Engineer: The target is a DUF1637 domain-containing protein from Bacillota, or possibly one domain of it: MLGIVKNEIGPIFEGENYKVVKKSASKGDNIPVHNHPGEDIIFSLIKGNVMVHLNEREDYNLRQGDVLNFNGENTISIDFIEDSEIVIVLVKNK

The starting nanobody, numbered sequentially like the target, is: QVQLQESGGGLVQPGGSLRLSCAASGTPLSEYLLGWYRQAPGKERELVASIAPDGRTNYAESVEGRFTISRDNVKNTLYLQMNSLKPEDTAMYYCRDIIYDSWGQGTQVTVSS

In silico complex, binder last:
Amino acid sequence: MLGIVKNEIGPIFEGENYKVVKKSASKGDNIPVHNHPGEDIIFSLIKGNVMVHLNEREDYNLRQGDVLNFNGENTISIDFIEDSEIVIVLVKNK
Amino acid sequence: QVQLQESGGGLVQPGGSLRLSCAASGTPLSEYLLGWYRQAPGKERELVASIAPDGRTNYAESVEGRFTISRDNVKNTLYLQMNSLKPEDTAMYYCRDIIYDSWGQGTQVTVSS
Repeated sequence: MLGIVKNEIGPIFEGENYKVVKKSASKGDNIPVHNHPGEDIIFSLIKGNVMVHLNEREDYNLRQGDVLNFNGENTISIDFIEDSEIVIVLVKNK
Repeated sequence: QVQLQESGGGLVQPGGSLRLSCAASGTPLSEYLLGWYRQAPGKERELVASIAPDGRTNYAESVEGRFTISRDNVKNTLYLQMNSLKPEDTAMYYCRDIIYDSWGQGTQVTVSS
């Protein structure tokens, strides 16, 4: 098989230098402040609406189809404004 | 995938203390955003405390000052120290790898006189 298709919630791919996680969350949920040292983060909003806070100071309201990229040394927290599905790709720096 | 196993729950009087443990296998806990959640009967599961890879902690307002989350990287174990327990703290307590959605099976804490 040359390609693998996955759509389940949770960790779906793990390669040598990357991980891919699909998450589902309900309106009002949050992911607390944390960071991902040594990784670049690609955050894709598949459906729903979220507010992302970077370094507790920059706010990004993401809507369906938006993709946010940031250096994982910065902290992130997420408030789920609506029921949402997201895909997170974590890529090792260097 | 990390596998998580809680222990340390039980029956305790109001004002008492308990320490919950969450043993992890399969991967080092030091690399993950970890949390304790609780679910009382008829209520939604709620985040109680979290600890990030850099050691930053976060607490629900209802438990701040009474509960302390910590981890022991040598034993690969997450802890929740619960002091000044109240009947409202009665719930099933779960540990979770928040980003990757691994959950333990839960341990019951019951606070009653």

Analyst: Every structure and outcome here is computed, and none is measured.

Engineer: What does L33P+Y100F do to the nanobody?

Analyst: The modelled interface deteriorates. In CDR1, proline keeps leucine's contact with target H34 and adds P32, but binder L47 and S50 leave P32, and A52 leaves H34. In CDR3, F100 lacks tyrosine's hydroxyl and trades target K19 for L90 while staying on V21. Binder D54 also approaches target E56, a possible source of repulsion.

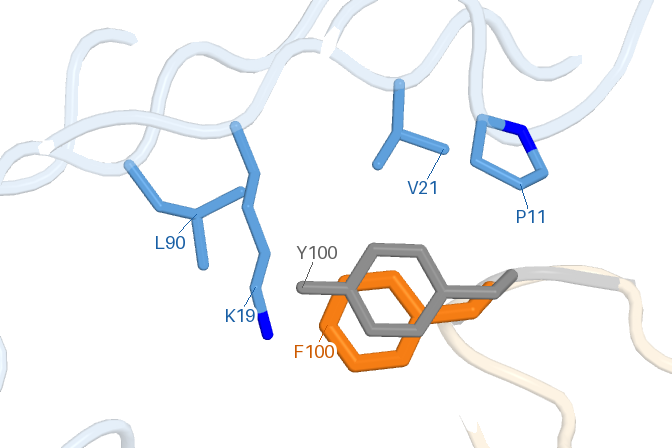
Y100F near target K19, V21 and L90, with the old side chain gray, the new one orange and target residues blue. The close-ups each come from a single predicted structure, whose polar contacts are dashed; the text follows the consensus of the predictions, so the two can differ.

Engineer: And L33P+I99A+Y100F?

Analyst: This time the modelled interface deteriorates sharply. In CDR3, A99 keeps the backbone hydrogen bond to target K23 but loses isoleucine's packing on H34, and F100 rests only on V21. I99A is the sole difference from the previous variant, so shortening that side chain appears costly in this setting.

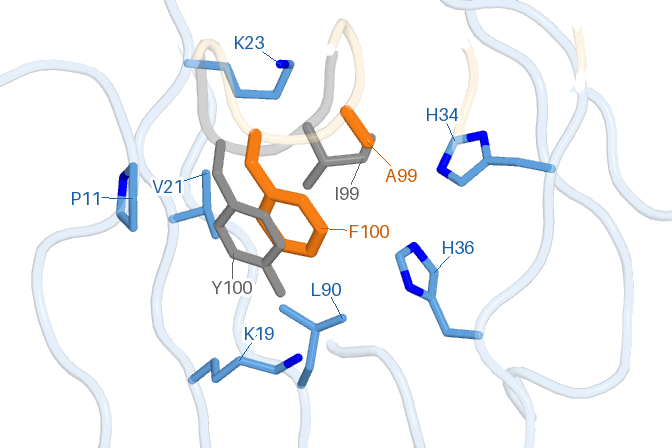
Y100F and I99A near target V21, K23 and H34.

Engineer: What about L33P+I99A?

Analyst: Again there is a large deterioration. A99 does reach target H34 here, while binder L47, S50 and A52 lose their packing as in the first variant. Retaining Y100 does not rescue the pair, and the starting design remains the baseline.

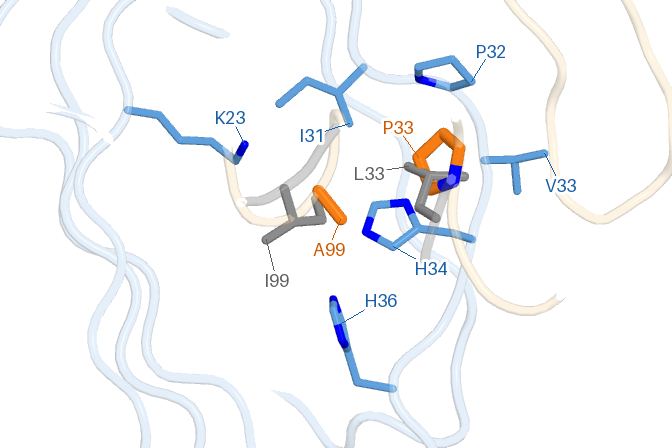
I99A and L33P near target K23, P32 and H34.

Engineer: How does E31R+L33P+S102Y fare?

Analyst: The modelled interface improves, making this the baseline. Binder E31 and S102 have no stable contacts in the starting design. Now the long R31 in CDR1 hydrogen-bonds to target N35, including its backbone, and lies against P37, while the ring of Y102 in CDR3 meets target P11. P33 again covers P32 and H34, and binder P53 joins it on H34. The wider footprint probably outweighs the packing lost at L47, S50 and A52.

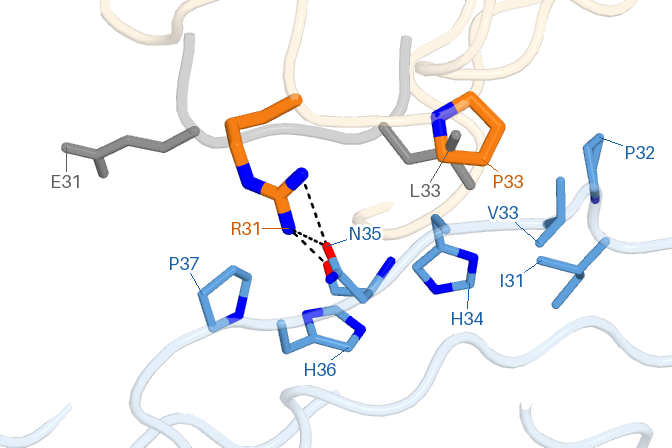
L33P and E31R beside target P32, H34, N35 and P37.

Engineer: From there, what happens with P33V+P53R+Y100L?

Analyst: The modelled interface deteriorates severely, and no reliable placement emerges. The edits remove the prolines that sit against target H34, in CDR1 and CDR2, and the aromatic ring on target V21. Losing these rigid surfaces may spoil the fit, but the damage cannot be assigned to one edit.

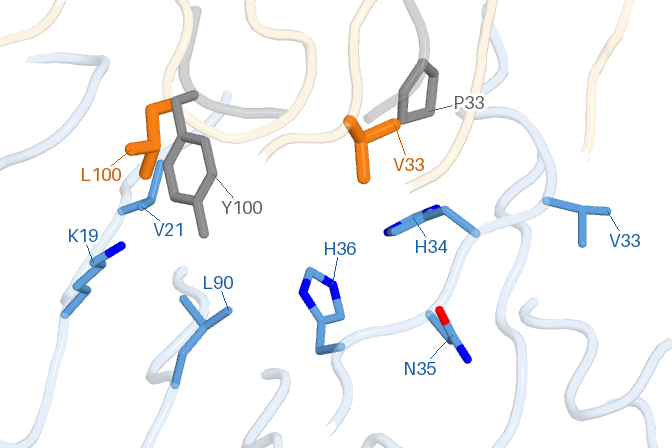
Y100L and P33V with target V21, H34 and L90.

Engineer: What comes of Y32R+I99T+Y100L?

Analyst: A steep deterioration. R32 in CDR1 only grazes target N35 and H36, much as tyrosine grazes H36. T99 retains the backbone bond to K23, hydrogen-bonds to H34 and adds packing on H36. L100 gives up target V21 for L90, and that loss may matter more than threonine's gains.

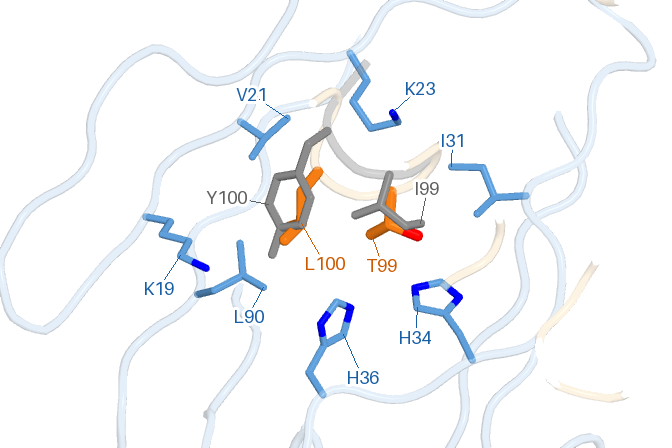
I99T and Y100L near target V21, H34, H36 and L90.

Engineer: And R96Y+I98M, both in CDR3?

Analyst: The modelled interface deteriorates greatly. Y96 removes a positive charge near target K23, which looks helpful, but hardly contacts that lysine. M98 preserves the backbone bond to K23 and the packing on target P32, losing isoleucine's contact with I31. These modest changes do not explain so large a drop.

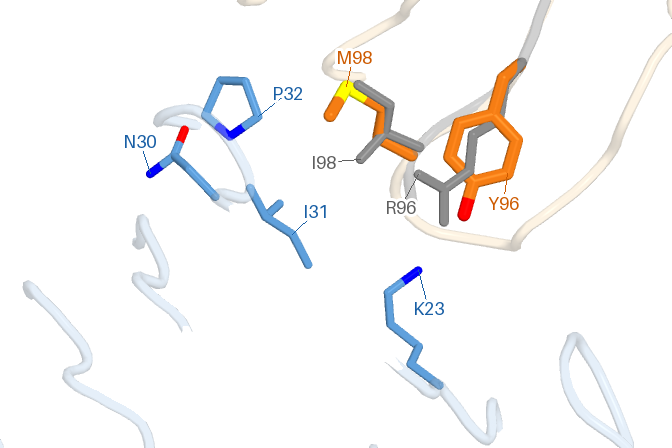
I98M and R96Y near target K23, I31 and P32.

Engineer: How about I98M+Y100F?

Analyst: This pair improves the modelled interface and is carried into the baseline. M98 makes the same contacts as in the last variant, which casts suspicion on R96Y there. F100 packs against target K19 as well as V21, where the tyrosine it replaces holds only V21. A nonpolar ring plausibly suits valine and lysine's hydrocarbon stem, although each edit also appears in a poorer variant.

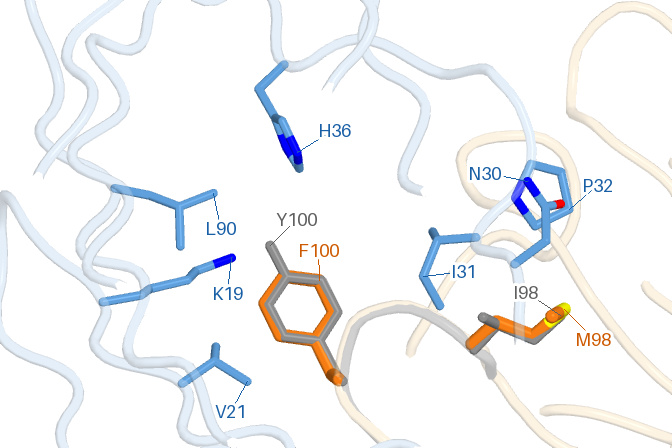
Y100F and I98M near target K19, V21 and P32.

Engineer: What is the result of D54I+D101K?

Analyst: A major deterioration, with no dependable pose. In the baseline, D54 in CDR2 just brushes target V33, whereas D101 in CDR3 forms a salt bridge with target K23. Lysine would turn that attraction into repulsion, making D101K the likelier cause.

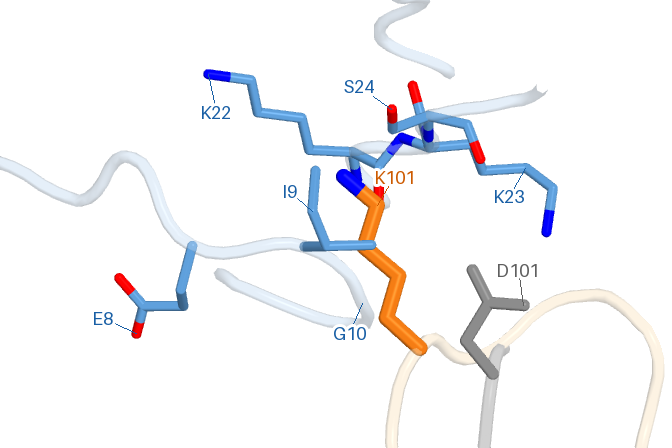
D101K overlaid on the baseline pose, near target K22 and K23.

Engineer: And R96Q+D101L?

Analyst: The modelled interface deteriorates badly. Q96 has no lasting contact, and L101 exchanges the salt bridge for packing on target G10, V21 and K23. Binder M98 and A99's predecessor I99 lose their backbone bonds to K23. I infer that nonpolar contact cannot replace the polar network around this lysine.

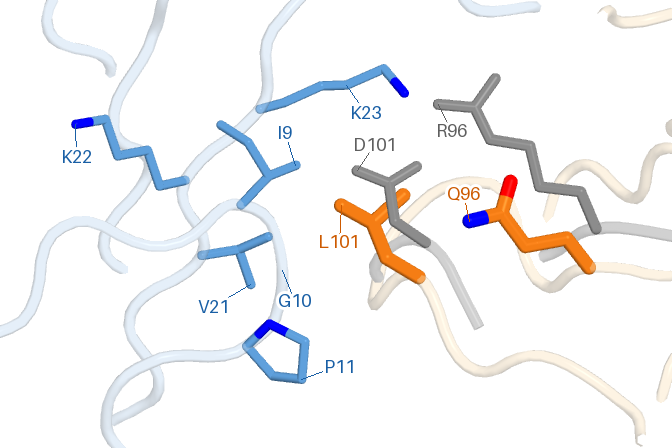
D101L and R96Q near target G10, V21 and K23.

Engineer: What does S50D+M98R give?

Analyst: The modelled interface suffers a large deterioration. D50 in CDR2 loses serine's faint contact with target P32. R98 keeps the bond to K23 and adds one to the backbone of target N30, but abandons methionine's packing on P32. Binder R56 also loses its salt bridge to target E56. Charged side chains seem poorly suited to this proline surface.

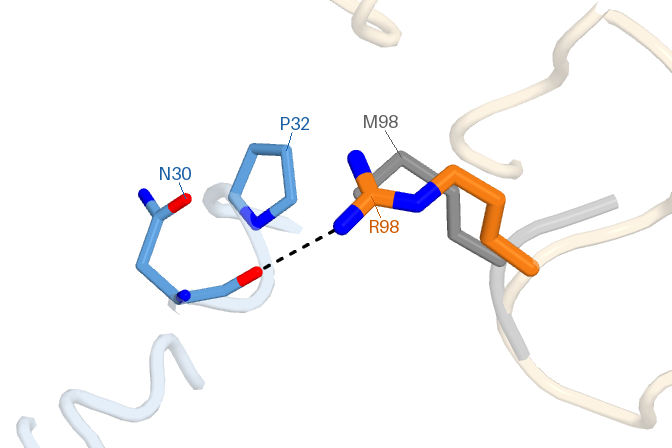
M98R beside target N30 and P32.

Engineer: How does D54G+R56Y+D101E compare?

Analyst: The modelled interface deteriorates heavily, leaving no trustworthy pose. Y56 in CDR2 cannot form arginine's salt bridge with target E56, and G54 may loosen that loop. E101 retains its charge, but its extra length could misalign it with target K23. These effects cannot be separated.

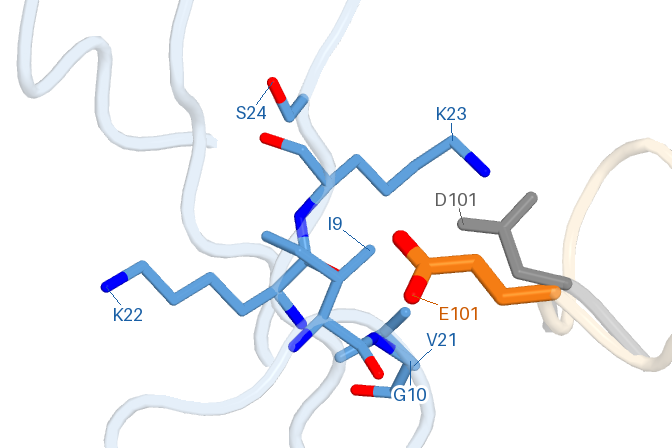
D101E overlaid on the baseline pose, near target V21 and K23.

Engineer: What about R96E+F100N+Y102R?

Analyst: Here the deterioration is pronounced. E96 gains a salt bridge with target K23, yet binder I99 loses its backbone bond to that residue. N100 hydrogen-bonds to target K19 instead of packing on K19 and V21, and R102 scarcely reaches P11. The new polar contacts apparently cannot compensate for the missing aromatic rings.

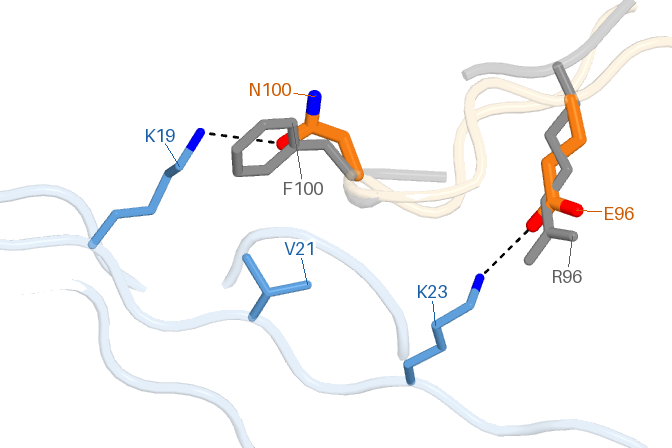
F100N and R96E near target K19, V21 and K23.

Engineer: And M98D+I99S?

Analyst: The modelled interface deteriorates drastically, and the nanobody has no convincing placement. Small polar side chains replace the nonpolar ones on target P32 and H34. Backbone bonds to K23 remain chemically possible, but may depend on that packing to position the loop.

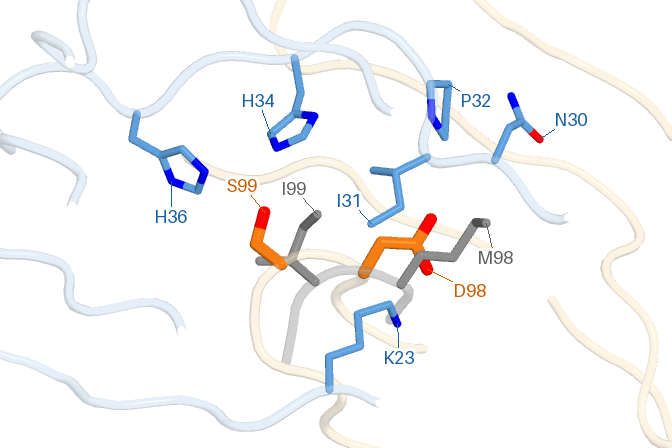
I99S and M98D with target K23, P32 and H34.

Engineer: What happens with L29I+I99A?

Analyst: The modelled interface improves, and the baseline takes both edits. Neither leucine nor isoleucine at CDR1 position 29 holds a stable target contact. A99 retains the bond to target K23 and the packing on H34, while binder F100 extends onto target H36 and L90. Alanine may give the neighboring ring room, though L29I could act indirectly. Given its earlier showings, I99A seems to depend on the surrounding sequence.

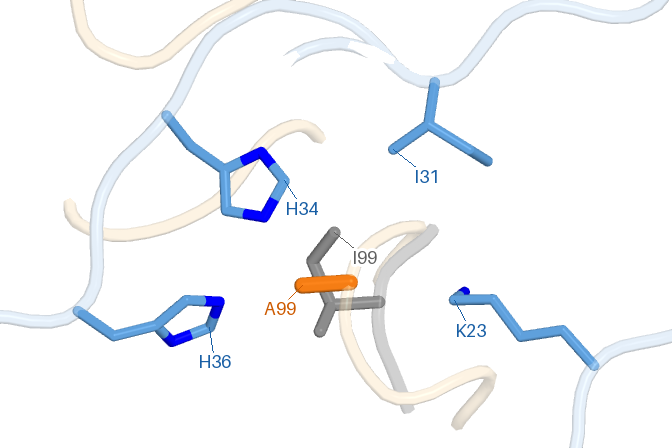
I99A near target K23, H34 and H36.

Engineer: And R96W+M98F?

Analyst: The modelled interface deteriorates considerably. W96 makes no persistent contact. F98 keeps the bond to target K23 and packs on I31 as well as P32, but binder F100 slips off K19. The bulky rings may distort CDR3, though the contacts explain little of the drop.

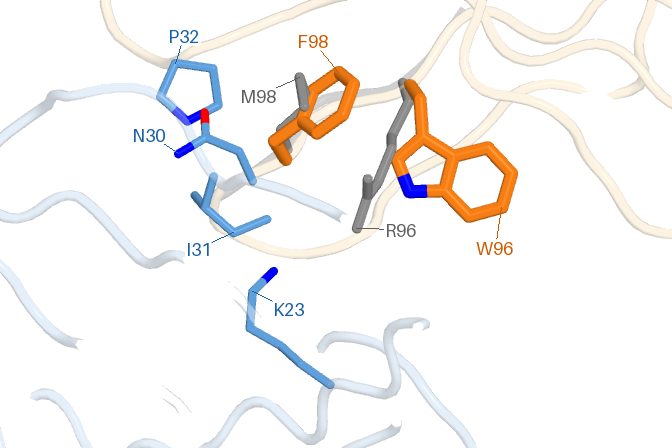
M98F and R96W near target K23, I31 and P32.

Engineer: Which design is best overall?

Analyst: The one carrying L29I+E31R+L33P+I98M+I99A+Y100F+S102Y. Its interface is confidently predicted and greatly improved over the start: QVQLQESGGGLVQPGGSLRLSCAASGTPISRYPLGWYRQAPGKERELVASIAPDGRTNYAESVEGRFTISRDNVKNTLYLQMNSLKPEDTAMYYCRDMAFDYWGQGTQVTVSS

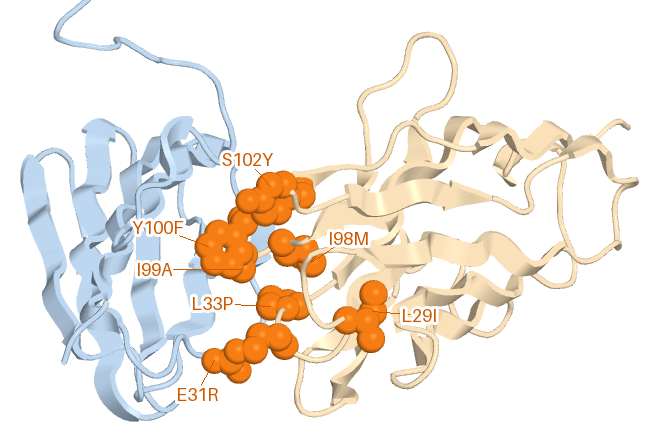
The whole final complex, with the target pale blue, the binder pale orange and changed side chains as orange spheres.

Engineer: What does this target want from a binder?

Analyst: The predictions favor a CDR3 anchored on target K23, through the backbone at binder positions 98 and 99 and a salt bridge from D101. Around that anchor they favor nonpolar packing: M98 on target P32, a compact A99 on H34 in this background, F100 across K19, V21, H36 and L90, and Y102 on P11.

From the other loops, they favor binder R31 reaching target N35 and P37, Y32 on H36, prolines at 33 and 53 against H34, and R56 paired with target E56.

They disfavor variants with charge at binder position 98, a nonaromatic residue at 100, or a replacement for D101. Every variant replacing R96 also fares far worse, despite that arginine's proximity to target K23, so apparent repulsion alone is a weak reason to remove it. Because the edits come in groups, these preferences are best supported as a combination.